# Nanobody variants against an HD/PDEase domain-containing protein

The target was an HD/PDEase domain-containing protein from Candidatus Magasanikbacteria.

Target sequence: MTFTRIQNVRALISQAETILMGSHDPLHDHRHAERVADYAVAIATELNITKASHIDALRLSAWWHDISRVMTEKPSFLLMPFIDDTLSAVILAWTALKSGKWNRTVWLASRLILAKSVGTGKLFARMFLTKRMRLLLDILQDADTVDTLASERTRIIRELVESSRAYHYAYRVMVWWFVSTAFLEVKTNAAKAQLMIVLQEFMVWVHQEKIMKWHTDRYGQEWIDYVHARLLFIMTQLERDLAFVRIHTVS

Starting nanobody, numbered sequentially along the chain: EVQLVESGGGLVKPGGSLRLSCAASGFTFSTYDMFWFRQAPGKEREFVSAINIDGLAVYADSVKGRFTISRDNAKNSLYLQMNSLRAEDTAVYYCVTDRFLGGFRPLYWGQGTLVTVSS

Backbone model:
Amino acid sequence: MTFTRIQNVRALISQAETILMGSHDPLHDHRHAERVADYAVAIATELNITKASHIDALRLSAWWHDISRVMTEKPSFLLMPFIDDTLSAVILAWTALKSGKWNRTVWLASRLILAKSVGTGKLFARMFLTKRMRLLLDILQDADTVDTLASERTRIIRELVESSRAYHYAYRVMVWWFVSTAFLEVKTNAAKAQLMIVLQEFMVWVHQEKIMKWHTDRYGQEWIDYVHARLLFIMTQLERDLAFVRIHTVS
Amino acid sequence: EVQLVESGGGLVKPGGSLRLSCAASGFTFSTYDMFWFRQAPGKEREFVSAINIDGLAVYADSVKGRFTISRDNAKNSLYLQMNSLRAEDTAVYYCVTDRFLGGFRPLYWGQGTLVTVSS
């Protein structure tokens, strides 16, 4: 029974990987899903979550949370942010039911993806979540946020900017959004530590002579100085939050 | 009309202190993050310090521990206390706001105030 559950979860993850390898969106493909799964497990481990079914649910939900993006060649950017997670949760549940791989871990993963929704379904989707399920949801959301400026993702974004005028202009708006809003806020202290690492690596990368010139030539020195200052606000707040935890967890 | 007017620059010996002020008008000062930038002769503009609406302050590594940014929302004023000044602090210092219309870069810069650190 437990062995069959593990095999079914592994099969569903392998199926998601195959589907996502065919994605036309290199920012929301199998590489993104893998990084989110890895971050989610790392955060859960730091929070002392050791139950295998919970770890498996986090992996499964990470691999399936963007699956709906493969279904359409021309998604509506107006509607996709509101229906993406709901549709992905339904696709996972249906796929598992049709293939005889449905179990409690798949149910939990489907619920986590559904509860991740923004917009119209958010309140209803989060009804009846246990305290543990809410923690797993926070971990999944935090893992997705941490991936925003991951080094593999920023390399892909750079390639897109170099090859496409649309991405050239979109990059400026996107980075502004990430650093000027609450977009990079994470809920768990383990994720705050992980986000600090990612942001430190990003700052090292941006200050490389070639990369600084790449940005300055495209967007101007004033823009990169602004982005830098905004990231310093975020990193300083993260450091204060992490220092507070150390002080209040005793010697 | 948005206005940012810097003052308090001047000539000072190494190790000395200066306090820069920026008087802001034409916008709701208390709802905007504020910045200090500087430009040394022959160099690019560089970030010095910033303070958000909640009073959280950040500093460039080169000035951390020596400079202190503060704001007085009642007086619509931004301040930079500069201590232990060095020759490399010589620059024109600019007061900047970050959330003026557009949001894609610092949109409004003051005229600047010159700080010269020389014996």

All structures and binding changes described here were computed predictions, not experimental observations.

## 1. I51M+P106R

Against the starting design, the first baseline, I51M+P106R was expected to hurt binding badly. Binder I51 in CDR2 had only grazed target F233, and binder P106 in CDR3 had made no consistent contact. The mutant could not be placed reliably on the target. Such sparse contacts did not explain the loss, and neither edit could be blamed alone.

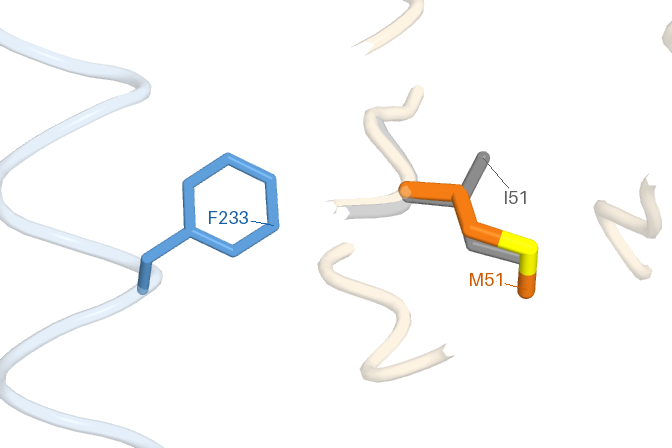
I51M overlaid on the baseline pose near target F233, with the old side chain gray, the new one orange and the target residue blue. Here and below, any dashes link polar atoms that lie close in one sampled model; the text goes by what most predictions agree on, which may be fewer bonds.

## 2. F104M

F104M was expected to leave binding about the same, so the baseline stood. The CDR3 phenylalanine had rested against target V173, whereas methionine found no lasting partner. That hydrophobic contact apparently contributed little in this background.

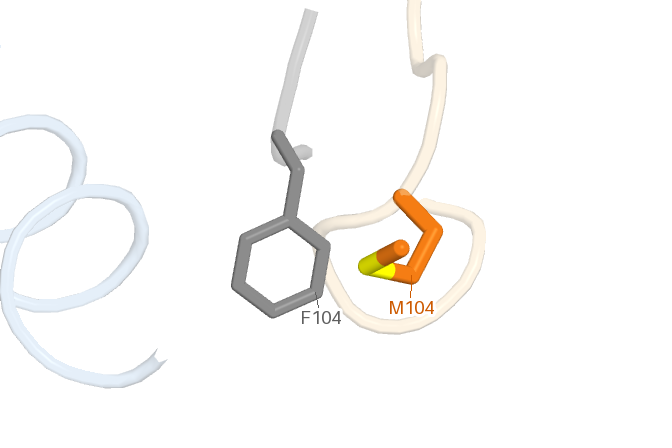
F104M, with the old binder overlaid on the new pose and no target residue near enough to draw.

## 3. P106Y

The single edit P106Y was expected to hurt severely. Although the proline had no persistent target contact, its replacement left the binding mode uncertain. Proline restricts the backbone, so it may have shaped CDR3, or there may have been too little room for a large side chain.

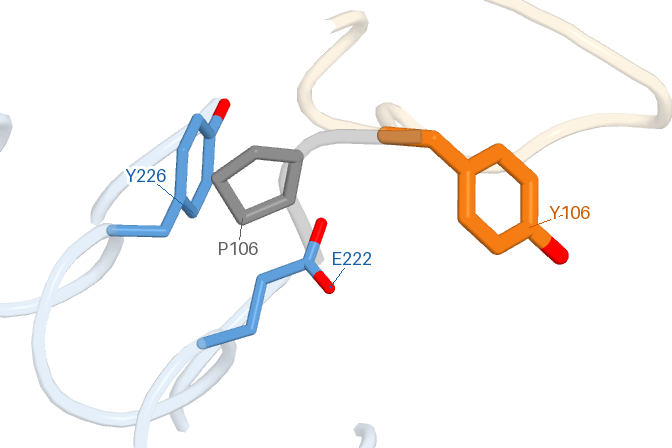
P106Y beside target E222 and Y226.

## 4. I51Y+N52V

Together, I51Y+N52V were expected to hurt greatly. In CDR2, N52 had lain against target F233 while I51 only brushed it, and the mutant had no dependable pose. Branched valine may have fitted the ring less well than a flat amide, or tyrosine may have distorted the loop.

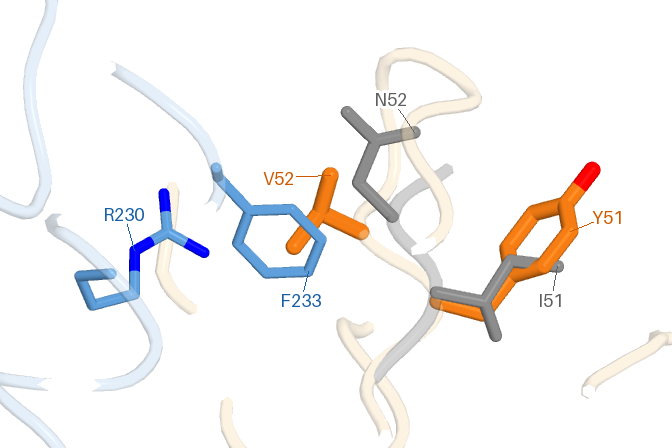
I51Y+N52V overlaid on the baseline pose, with target R230 and F233.

## 5. L101G

L101G was expected to help, and this mutant became the baseline. The CDR3 leucine had lacked a stable target contact, and glycine made only a glancing one with target W176. That seemed too little to explain the gain. Removing an unused hydrophobic side chain and freeing the backbone perhaps let the loop settle more favorably.

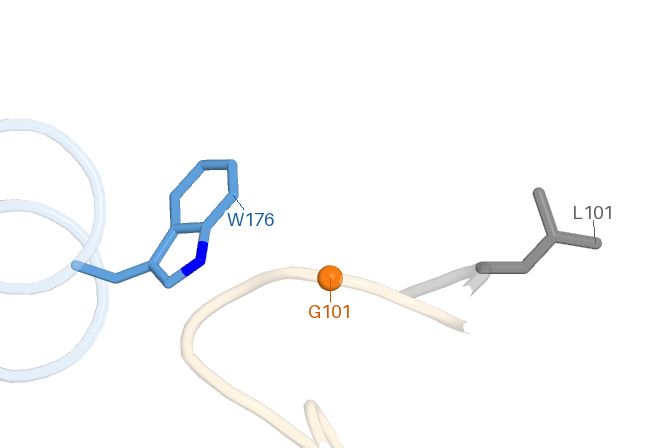
L101G near target W176, with the old binder overlaid on the new pose.

## 6. F104D+L107H

F104D+L107H was expected to hurt heavily relative to the new baseline. In CDR3, F104 had touched target V173, and L107 had leaned on target E222 and Y226. No convincing complex emerged afterward. Both edits put polar groups in place of hydrophobic packing, a plausible cost that could not be divided between them.

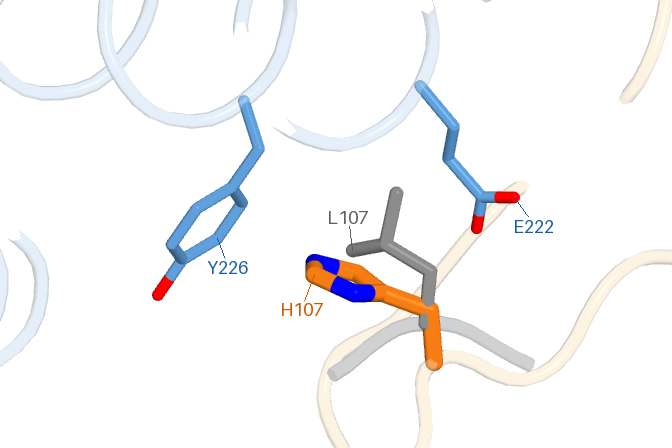
L107H overlaid on the baseline pose, with target E222 and Y226.

## 7. V58W

A much larger CDR2 side chain, introduced by V58W, was expected to hurt sharply. Valine had nestled against L232 and F233 on a target helix, but the mutant had no trustworthy placement. Tryptophan was probably too bulky for this snug hydrophobic site.

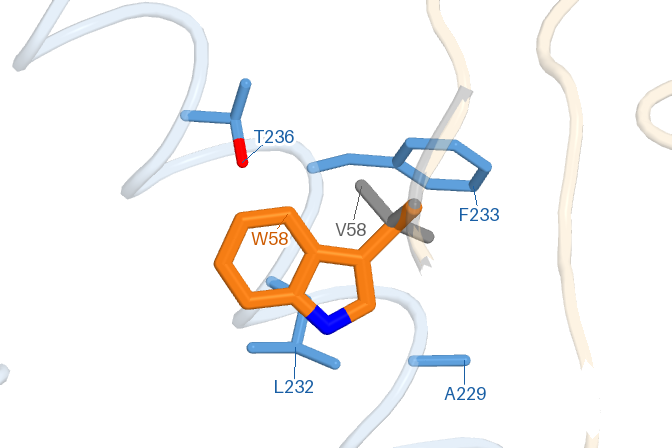
V58W overlaid on the baseline pose, with target A229, L232, F233 and T236.

## 8. L56Y

L56Y was expected to hurt a great deal. The CDR2 leucine had spanned target F233, T236 and R240, on successive helical turns. With tyrosine, the nanobody's position was unresolved, suggesting that a rigid ring followed this surface less well than an aliphatic side chain.

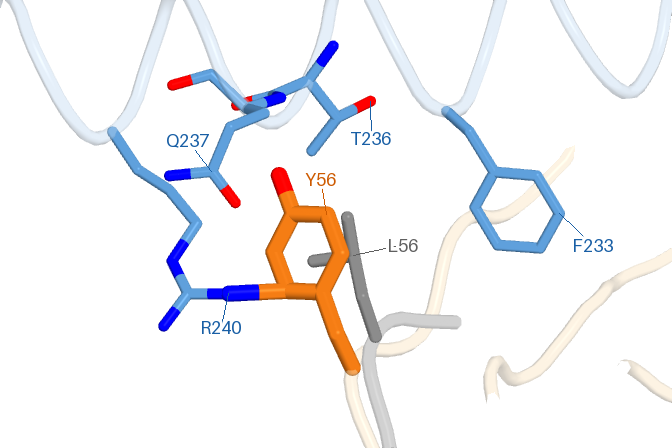
L56Y with target F233, T236, Q237 and R240.

## 9. I51V+G103P

The pair I51V+G103P was expected to help greatly and joined L101G in the baseline. Binder V51 grazed target F233 just as isoleucine had. In CDR3, P103 kept glycine's backbone hydrogen bond to target R172 and added packing against target V173 and W176.

Nearby, binder G102 gained a backbone hydrogen bond to target W176, and binder P106 settled onto target E222 and Y226. Binder D98 lost its hydrogen bond and packing with target Y226. Proline plausibly stiffened the loop in a useful shape while supplying nonpolar surface, although neither edit was tested alone.

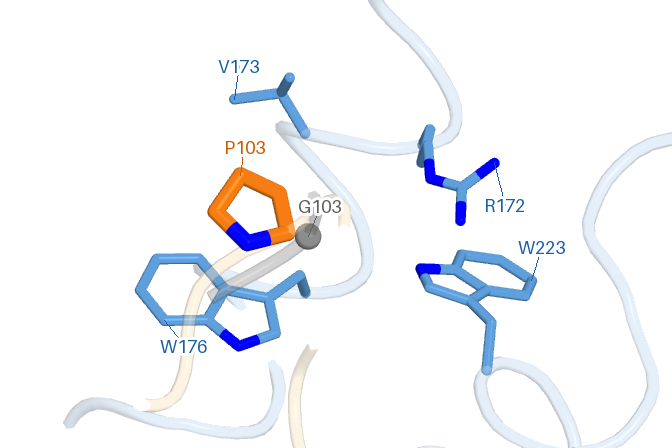
G103P with target R172, V173, W176 and W223.

## 10. F35K

In CDR1, F35K was expected to hurt severely. The phenylalanine had covered target Y226 and A229, and the lysine mutant could not be positioned with confidence. The likely cost was trading aromatic packing for a charge on a largely nonpolar patch.

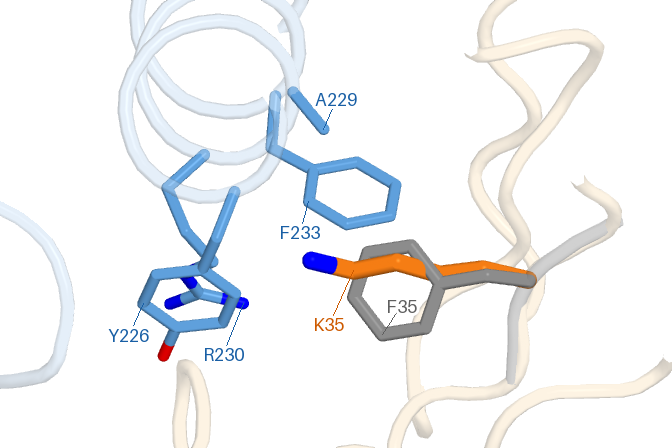
F35K overlaid on the baseline pose, with target Y226, A229, R230 and F233.

## 11. L56Y

Repeated on the current baseline, L56Y was expected to hurt, though less than before. Leucine had contacted target F233, T236, Q237 and R240. Tyrosine still packed against T236 and R240 and formed hydrogen bonds to Q237 and R240, but it lost F233. The new polar bonds apparently did not repay that hydrophobic contact.

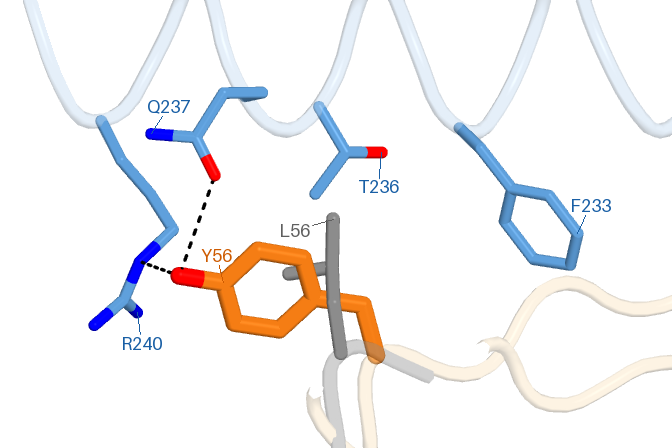
L56Y alongside target F233, T236, Q237 and R240.

## 12. F35I+L56N

F35I+L56N was expected to hurt badly. Binder F35 had sat on target Y226 and A229, and binder L56 on target F233, T236, Q237 and R240. The mutant yielded no reliable arrangement. Losing an aromatic ring at one site and adding polarity at the other may have loosened two holds on the same helix.

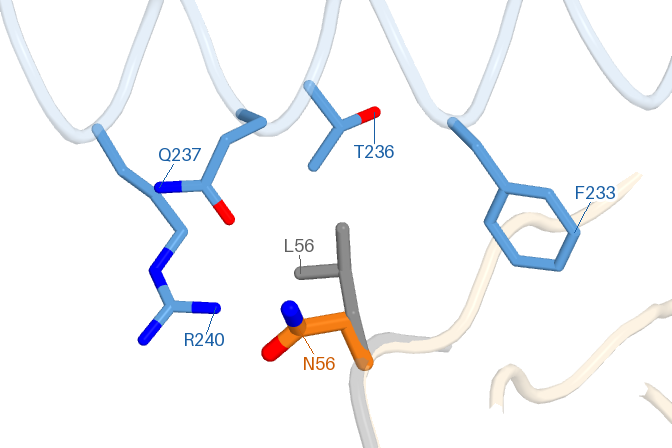
L56N overlaid on the baseline pose, with target F233, T236, Q237 and R240.

## 13. A50Y+D98T

The combination A50Y+D98T was expected to hurt greatly. In CDR2, A50 had fitted against target F233. Tyrosine kept that contact and added packing and a hydrogen bond with target R230. Binder position 98 in CDR3 only skimmed target Y226 before and after.

However, the nanobody shifted: its D33 lost packing with target F233, and its L56 with target T236 and R240. The larger ring may have pushed the binder out of register, though a contribution from D98T could not be excluded.

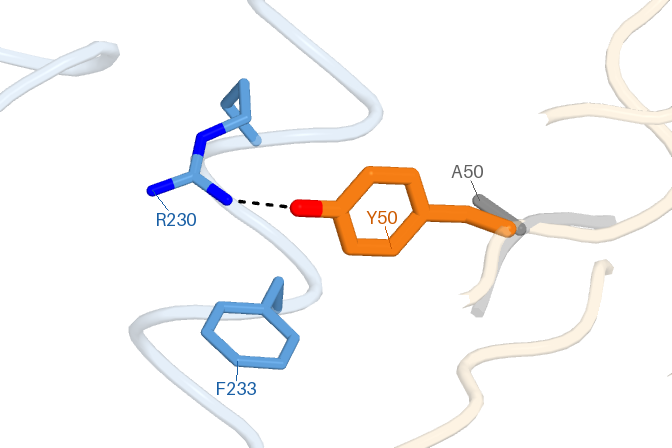
A50Y with target R230 and F233.

## 14. P103Q

P103Q was expected to hurt sharply. Glutamine retained the backbone hydrogen bond to target R172 and the packing with target V173 and W176. The losses fell on its neighbors: binder G102 lost its hydrogen bond to target W176, and binder F104 came away from target Y169 and V173. This suggested that proline mattered by organizing the surrounding loop.

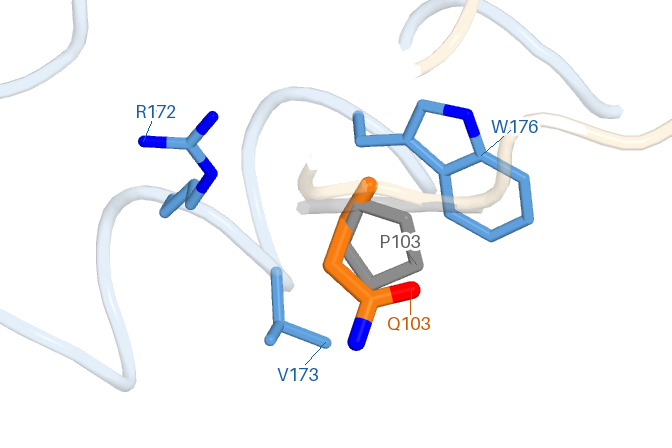
P103Q with target R172, V173 and W176.

## 15. N52V+P106R

Made together, N52V+P106R were expected to hurt heavily. Binder N52 had met target F233, and binder P106 had rested on target E222 and Y226. No well-defined complex remained. Each edit had appeared in another unfavorable pair, but never alone. The P106Y result made the loss of proline a plausible contributor.

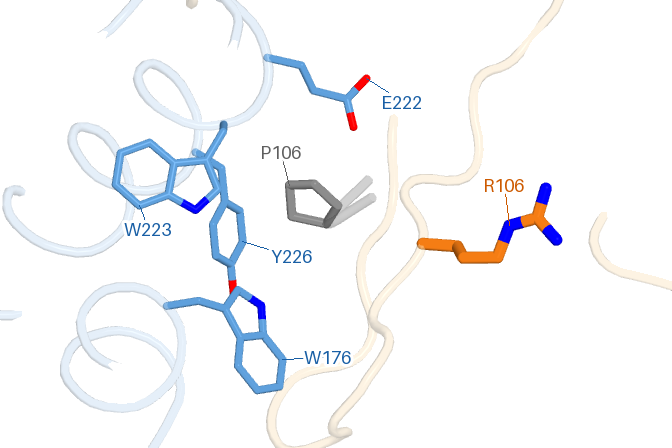
P106R overlaid on the baseline pose, with target W176, E222, W223 and Y226.

## 16. N52E+P103F

N52E+P103F was expected to hurt severely. Binder N52 had packed against target F233, while binder P103 had engaged target R172, V173 and W176. The mutant's placement was too uncertain to assign contacts. A charge beside the aromatic ring, the loss of proline's backbone restraint, or both could have been responsible.

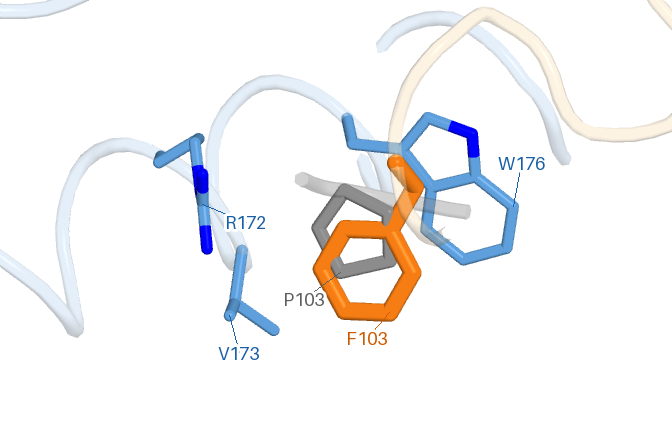
P103F overlaid on the baseline pose, with target R172, V173 and W176.

## The best design and what the target favors

The best design carried I51V+L101G+G103P. Together, these edits were expected to help greatly relative to the start, and the interface was predicted with moderate confidence.

Final sequence: EVQLVESGGGLVKPGGSLRLSCAASGFTFSTYDMFWFRQAPGKEREFVSAVNIDGLAVYADSVKGRFTISRDNAKNSLYLQMNSLRAEDTAVYYCVTDRFGGPFRPLYWGQGTLVTVSS

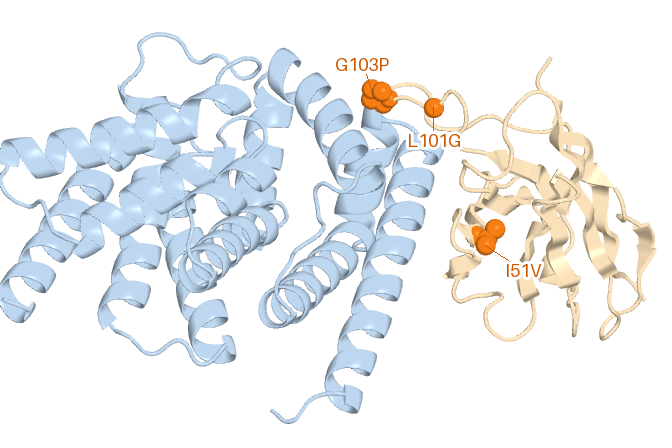
The final complex, with the target pale blue, the binder pale orange and side chains that differ from the start as orange spheres.

The predictions favored close packing along the target's helical stretch from E222 to R240. Target F233 was the hub, surrounded by binder D33, A50, N52, L56 and V58, with D33 also forming a salt bridge to target R230. The preferred binder had compact side chains at 50, 52 and 58, leucine at 56, and aromatic F35 over target Y226 and A229. Framework residues F37, F47 and W109 extended the contact to target D225, A229 and E222, respectively.

In CDR3, the predictions appeared to reward loop shape: glycine at 101, proline at 103 against target V173 and W176, and P106 with hydrophobic L107 against target E222 and Y226. Backbone hydrogen bonds tied this loop to target R172, W176 and E222. Binder position 104 tolerated methionine, though this was tested only in the starting design.

The predictions disfavored large aromatics at binder positions 56, 58 and 106, lysine at 35, and replacing either of those prolines. Evidence against bulk at 50 and 51, changes at 52, and polar residues at 104 and 107 came only from paired edits. Extra hydrogen bonds were not favored when existing packing was lost along with them.